Tuning a two-helix minibinder against a glutathione S-transferase

The binder covers a mostly helical, largely hydrophobic surface on a glutathione S-transferase of the NPAAA clade, with aromatic side chains near the middle and charged ones toward the edge. All structures and binding effects here are computed estimates, untested by experiment.

The target sequence: MEFFLYDGERQERAIKESLETLRVIENQSGLSEKMFISGNTIGLADIALGWVAHILPVMEEIVGVKFITIDAFPNLHSWMKNFLEIPAVKDNLPPHELLVEYYREKRKVFLAMAFHHHHHH

The 69-residue starting binder: MKDREEYIEKIMIRYGYYALEAAEQILKELYEDGPEDKKERRFLAAILQFIFTAYRAFFALVIASEIRQ

The predicted pose of the binder on its target:
């Protein structure tokens, strides 16, 4: 997730680290045989990772990268769709378009501060 | 614009705390009496690492915005 905070070599390194972690989750989740990580209903692992499921597509759109594709991460891709369709999740979280607007502005502020800090010490 | 930002931010902070609380429970289970299966332990560790990096990134964004204001 640090790929959202940086650009250049730091961002590329953060992308590689995120992909490695996502690969472990994809391969070891058992999601090929179940709807959720915890089985037929959500559990601790689903709740913990679900926050990322809502945010990650927003960050991908803003940065212009794609991690979770059907080709690379079919199980996680399906899981994210199922998780985001849970009524309690869908009804209580901000819609994608509002999150894009929110995170785009936050990233702009963060990058402006990081640039100023590095160049002015 | 600020009213919408505050609404979204409050929701995302609250949701982040729920996710972090679930992650802390997973960490406690892994530490005290983790699964026998090495693959399951690596899976739980990967979830924890990903969640904590996501939380750190979000927190950094919020702090930067608060300092700027």
């Amino acid at each position: 997730m640090e790929f959202f905070l940086y650009d250049g070599e730091r961002q590329e390194r953060a992308i590689k680290e995120s992909l490695e972690t996502l690969r472990v989750i994809e391969n070891q989740s058992g999601l090929s045989e179940k709807m959720f990580i915890s089985g037929n209903t959500i559990g601790l692992a689903d709740i913990a990772l679900g926050w990322v499921a809502h945010i990650l597509p927003v960050m991908e759109e803003i940065v212009g990268v794609k991690f979770i594709t059907i080709d690379a991460f079919p199980n996680l891709h399906s899981w994210m769709k199922n998780f985001l369709e849970i009524p309690a999740v869908k009804d209580n979280l901000p819609p994608h378009e509002l999150l894009v607007e929110y995170y785009r502005e936050k990233r702009k502020v963060f990058l402006a501060m990081a640039f100023h800090h590095h160049h002015h010490h | 614009m600020k009213d919408r930002e505050e609404y979204i931010e409050k929701i995302m902070i609250r949701y982040g705390y729920y996710a972090l609380e679930a992650a802390e429970q997973i960490l406690k289970e892994l530490y005290e009496d983790g699964p026998e299966d090495k693959k399951e332990r690596r899976f739980l560790a990967a979830i924890l690492q990903f969640i904590f990096t996501a939380y750190r990134a979000f927190f950094a964004l919020v702090i930067a915005s608060e300092i700027r204001q």

The binder's first helix runs from the target's Leu98 and Tyr102 past Trp51 to Leu44. Its second runs from the target's Ile25 past Met1 to Phe110 and Met113. Every substitution is in the binder, and each mutant is built on and compared with the running best.

What happens when E5Q, K39N and F50L arrive together? The combination is predicted to be advantageous and becomes the running best. In the second helix, Leu50 keeps the target's Met1, Thr21 and Val52, trading Ser18 and Leu22 for Ile25. Binder Gln5 stays on target Tyr102 but gives up a salt bridge to Lys106, while Asn39 still meets target Gln28. Leucine may fit its site more easily, though no substitution can be credited alone.

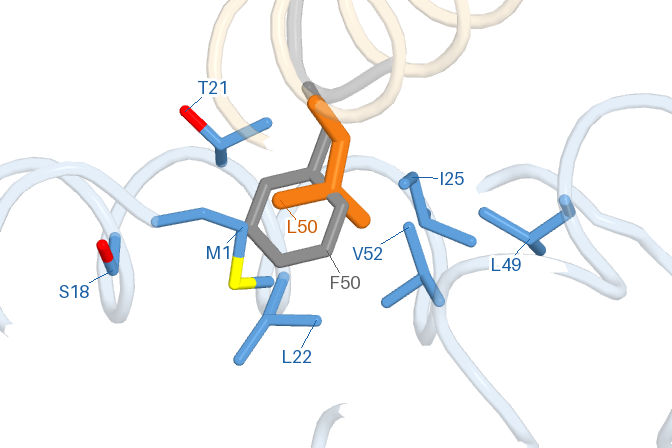
F50L near target Met1, Thr21, Ile25 and Val52, with the old side chain gray, the new one orange and target residues blue. Only one of the repeated predictions is pictured each time, with dashes for its possible hydrogen bonds; only those that persist from model to model count as bonds in the text.

How do R4E, I26R and L61Y fare? They are predicted to be severely damaging, leaving no reliable binding arrangement. Binder Arg4 pairs with target Glu101, which glutamate would likely repel. Arginine brings charge to Ile26's spot on target Leu44 and Ala45, and tyrosine could crowd Leu61's place among target Phe4, Leu5 and Phe110. Any of these could be responsible.

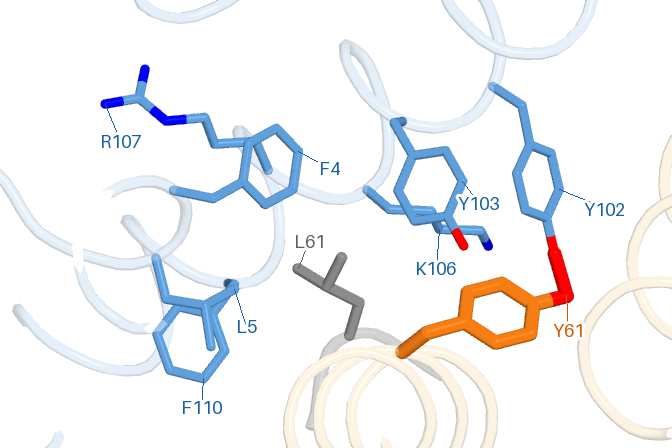
L61Y among target Phe4, Leu5, Tyr103, Lys106 and Phe110.

What does F58Y do in the second helix? It is predicted to be tolerated, with no real gain, so phenylalanine stays. The ring still lies against target Trp51, Tyr102 and Tyr103, and its hydroxyl adds a hydrogen bond to Tyr102. That bond may only repay the cost of taking the hydroxyl out of water.

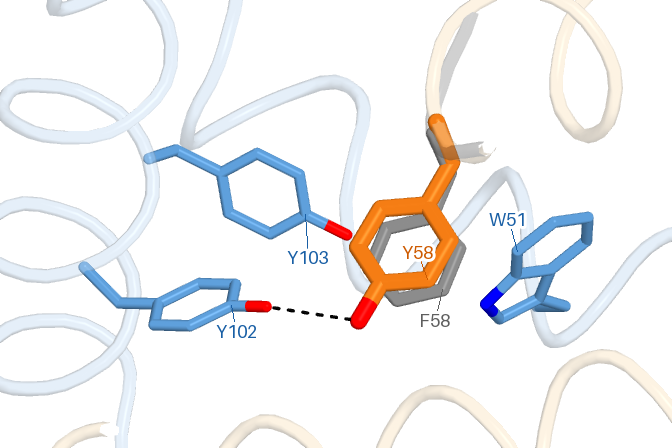
F58Y beside target Trp51, Tyr102 and Tyr103.

And I67W, near the binder's C-terminus? The prediction is neutral, and the substitution is left behind. Isoleucine rests on target Met113, whereas tryptophan only grazes it, suggesting that extra bulk finds little to grip here.

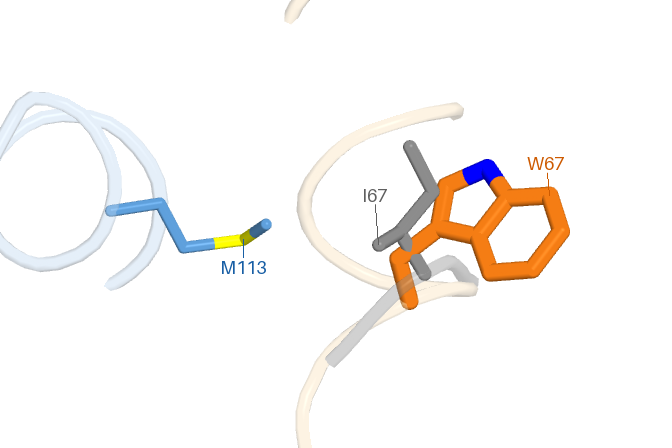
I67W next to target Met113.

How does the second helix take I47T? This mutant is predicted to be tolerated without displacing the running best. The binder side chain exchanges target Ile25 for Leu49. Threonine is branched like isoleucine and keeps a methyl group, which may be enough here.

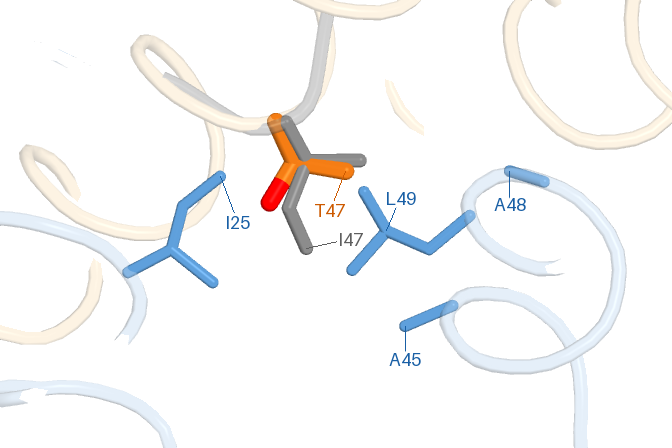
I47T near target Ile25 and Leu49.

Does Q5S make a difference? Essentially none is predicted, and Gln5 remains. Glutamine leans on target Tyr102, while the shorter serine just brushes Tyr102 and Lys106. This first-helix position seems to contribute little.

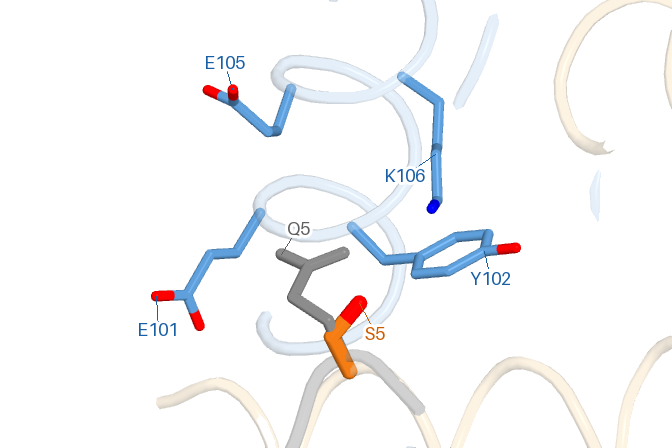
Q5S beside target Tyr102 and Lys106.

What about Y15A with I51D? The pair is predicted to be highly damaging, and the model cannot place the binder with confidence. Alanine removes a ring that sits against target Trp51, His54 and Leu93, along with hydrogen bonds to the backbone of Gly50 and Trp51. Aspartate puts a charge where binder Ile51 touches target Ala48. Either could plausibly disrupt the center of the interface.

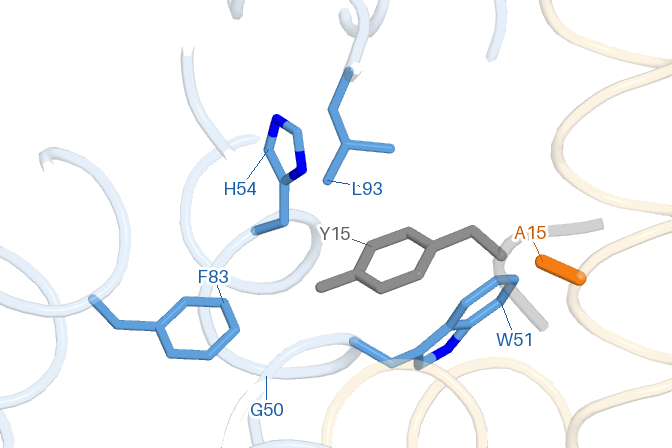
Y15A overlaid on the earlier design's pose, with target Gly50, Trp51, His54 and Leu93.

How does the first helix respond to I8L and E9W? Again the prediction is severe damage, with no trustworthy complex. Binder Glu9 makes a hydrogen bond to target Tyr102 and a salt bridge to Lys106, and tryptophan cannot supply its carboxylate. Leucine also reshapes the side chain lying on target Leu98 and Tyr102, so the cause is unresolved.

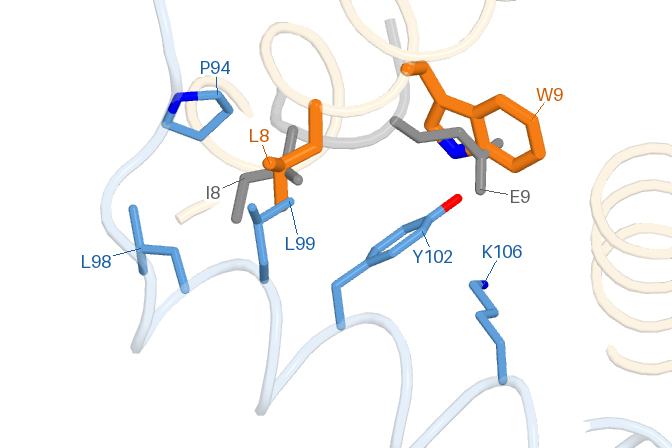
I8L and E9W near target Leu98, Tyr102 and Lys106.

What comes of E9P plus L50T? Together they are predicted to be strongly damaging. Binder Pro9 still touches target Tyr102 but loses both of glutamate's polar links, and proline tends to distort helices. Binder Thr50 gains target Leu49 but lets go of Thr21 and Ile25, perhaps underfilling that site.

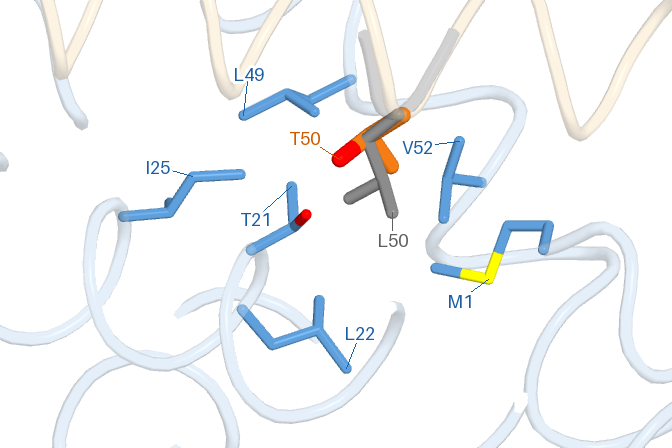
L50T among target Met1, Thr21, Ile25, Leu49 and Val52.

What does L50W do on its own? It is predicted to be damaging. Tryptophan keeps leucine's partners and also reaches target Ser18, Leu22 and Leu56, while binder Ala60 loses target Leu5. The large ring may nudge the helix out of place, so touching more of the target need not mean fitting better.

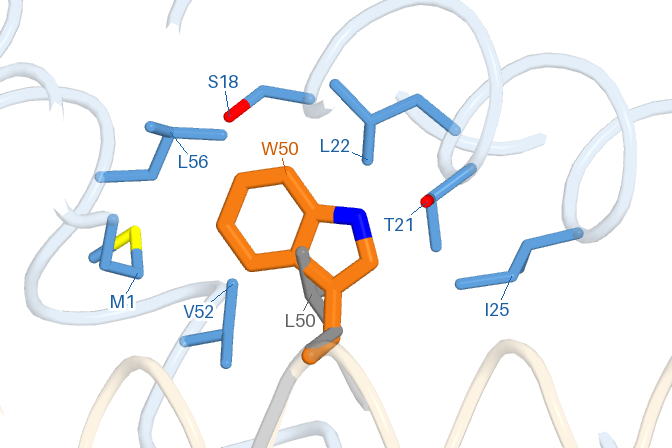
L50W among target Met1, Ser18, Leu22, Ile25 and Leu56.

Where does I8V lead? It is predicted to be tolerated, and the running best stands. Valine keeps target Leu98 and Tyr102 and picks up Pro94. It shares isoleucine's branching close to the backbone, which may preserve the fit.

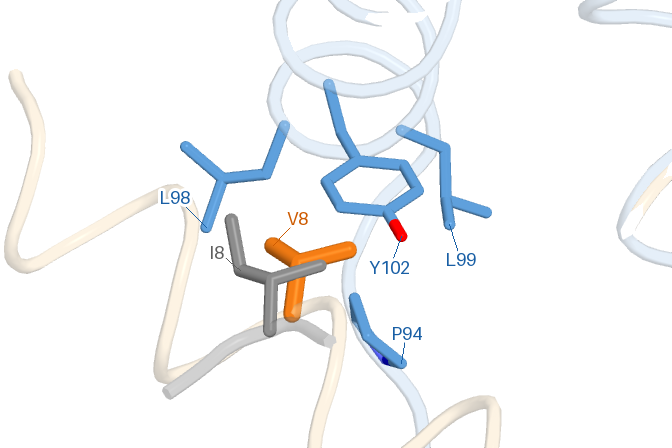
I8V beside target Pro94, Leu98 and Tyr102.

What is the effect of Y15H with L61V? This mutant is predicted to be damaging. Binder His15 only skims target Trp51 and Asn92, without tyrosine's backbone hydrogen bonds, and Val61 no longer reaches target Leu5. The salt bridges to target Glu101 and Lys106 also disappear, suggesting that the smaller side chains loosen the wider fit.

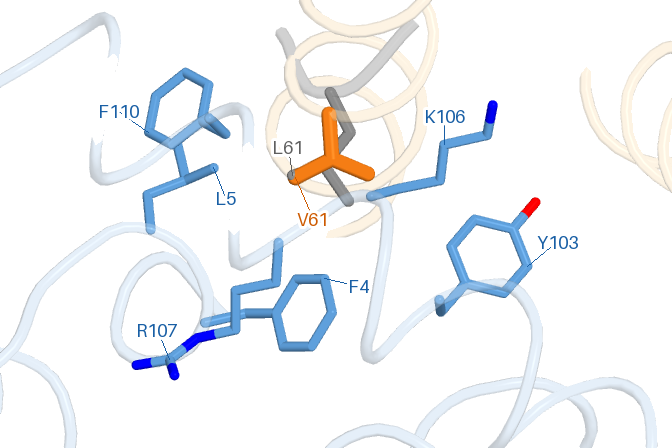
L61V among target Phe4, Leu5, Tyr103, Lys106 and Phe110.

How about M12Q, in the first helix? The substitution is predicted to be advantageous and joins the running best. Methionine makes nonpolar contacts with target Ile55, Pro94 and Leu99. Glutamine keeps Leu99, meets Trp51 and Tyr103, and forms hydrogen bonds to His54 and Tyr103. A side chain of similar length with an amide tip seems to satisfy polar groups that methionine leaves unused.

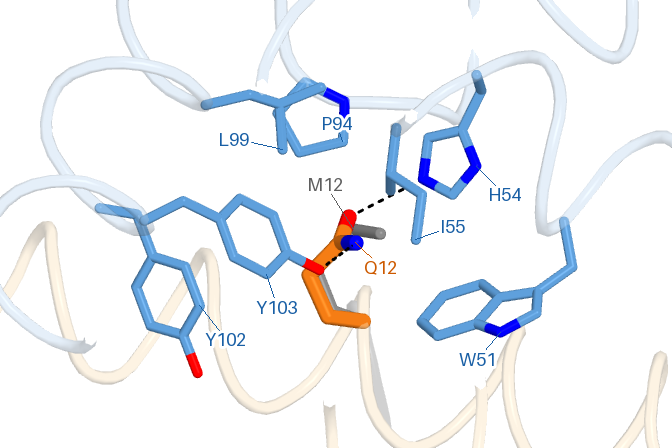
M12Q among target Trp51, His54, Leu99 and Tyr103.

What follows from I8L and Y15Q? The predicted effect is very damaging. Binder Leu8 retains all of isoleucine's partners. Gln15 loses the ring's packing around target Trp51 and its backbone hydrogen bonds, bonding instead to His54 as binder Gln12 loses that link. The contacts point toward position 15, but I8L is never tested alone.

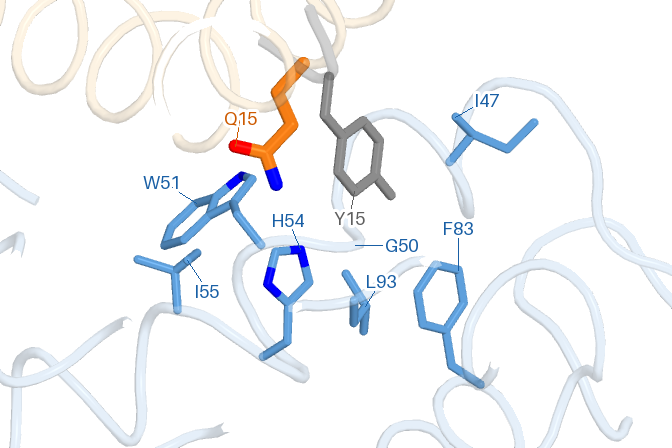
Y15Q near target Gly50, Trp51, His54 and Leu93.

What does Q12R bring? By itself it is predicted to be severely damaging, and no dependable pose emerges. The site between target Trp51, His54, Leu99 and Tyr103 accepts methionine and glutamine, both uncharged. Arginine is probably too long, or its charge too costly to bury.

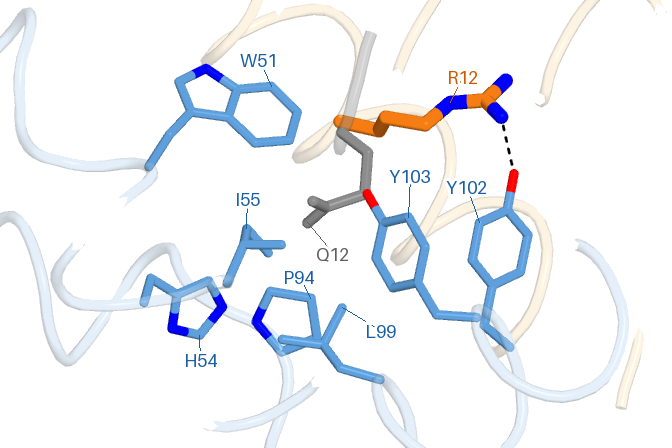
Q12R among target Trp51, His54, Leu99 and Tyr103.

How do the neighbors A46E and I47A perform? Heavy damage is predicted, with the binder's placement left uncertain. Binder Ala46 sits against target Val24 and Ile25, a poor home for a larger, charged group, and Ala47 shortens another side chain on Ile25. The earlier tolerance of threonine at 47 makes glutamate the likelier cause, without proving it.

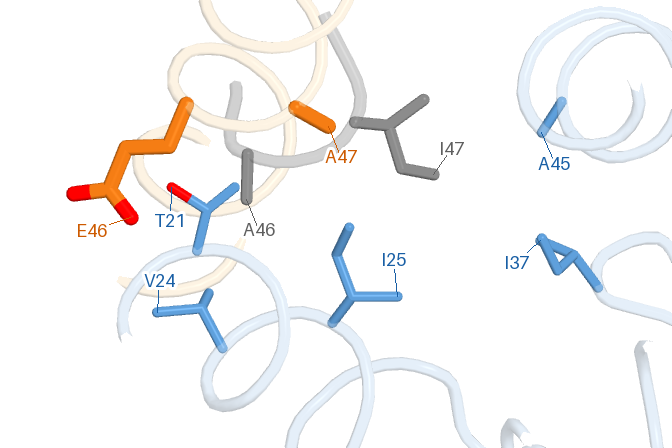
A46E and I47A overlaid on the earlier design's pose, near target Val24 and Ile25.

What happens with I26V and I67V? The pairing is predicted to be damaging. Binder Val26 makes only faint contact with target Leu44 and Ala45, while Val67 keeps Met113. Farther away, binder Gln12 and Tyr15 lose interactions with target His54. Those losses may matter, though the contacts do not explain how they arise.

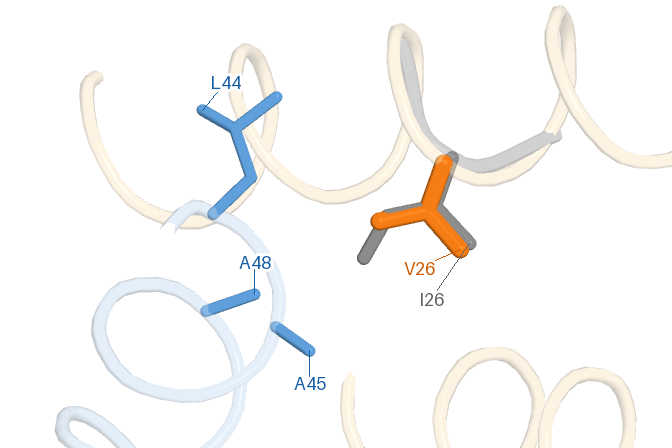
I26V beside target Leu44, Ala45 and Ala48.

And G16V with F43Y? These are predicted to be strongly damaging. Binder Gly16 lies just within reach of target Trp51, yet valine makes no stable contact, and neighboring Ala19 loses Trp51. In the second helix, Tyr43 keeps target Ile25 and Gln28 but loses Ile37. Added bulk could be shifting either helix.

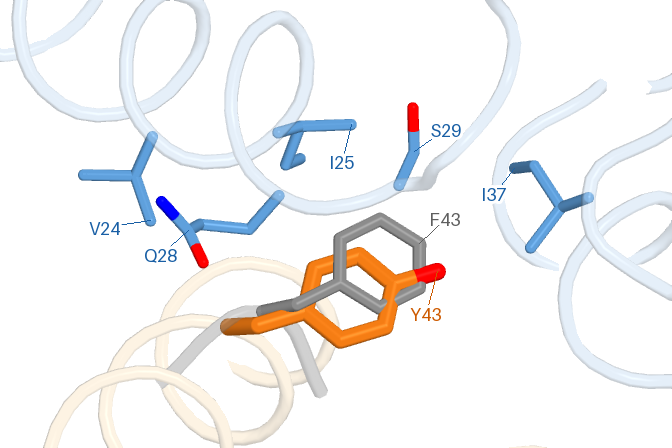
F43Y near target Ile25, Gln28, Ser29 and Ile37.

What do I26V and I51V do together? They are predicted to be advantageous, and both are carried forward. Binder Val26 now sits properly on target Leu44 and Ala45, and Val51 keeps Ala48 while releasing Leu49. Binder Tyr15 gains target Phe83 and moves a backbone hydrogen bond from Ile47 to Gly50, as Gln12 settles against His54. The trimming may improve how the helices seat. Since I26V also appears in a damaging pair, its effect may depend on its companion.

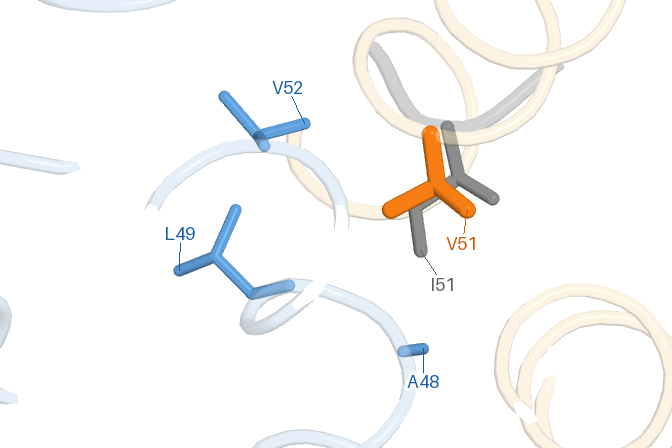
I51V beside target Ala48, Leu49 and Val52.

That mutant is the best overall. It carries E5Q, M12Q, I26V, K39N, F50L and I51V, and is predicted to be far better than the start, with a confidently modeled interface.

The final sequence: MKDRQEYIEKIQIRYGYYALEAAEQVLKELYEDGPEDKNERRFLAAILQLVFTAYRAFFALVIASEIRQ

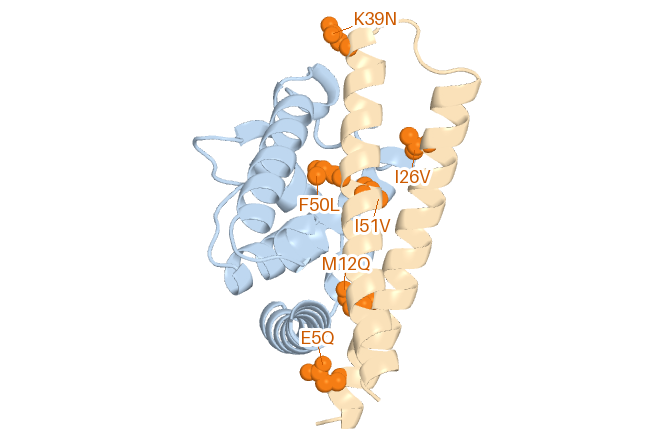
The final complex, with the target pale blue, the binder pale orange and side chains that differ from the start as orange spheres.

For this target, the predictions favor a close hydrophobic fit with a few well-placed polar groups. The clearest preference is glutamine at binder position 12, bonding to target His54 and Tyr103. They also favor keeping Tyr15 against target Trp51, and Arg4 and Glu9 opposite target Glu101 and Lys106, although these are only ever changed alongside other residues.

Elsewhere on the binder, the favored pattern is leucine at 50 and 61, phenylalanine at 43, an aromatic ring at 58, alanine at 46, isoleucine or valine at 8, and valines together at 26 and 51. Positions 5, 47 and 67 allow some variation. The predictions argue against arginine at 12 and tryptophan at 50 and, less directly, against shrinking Tyr15, losing Glu9 or putting charge on the nonpolar contacts at 26, 46 and 51.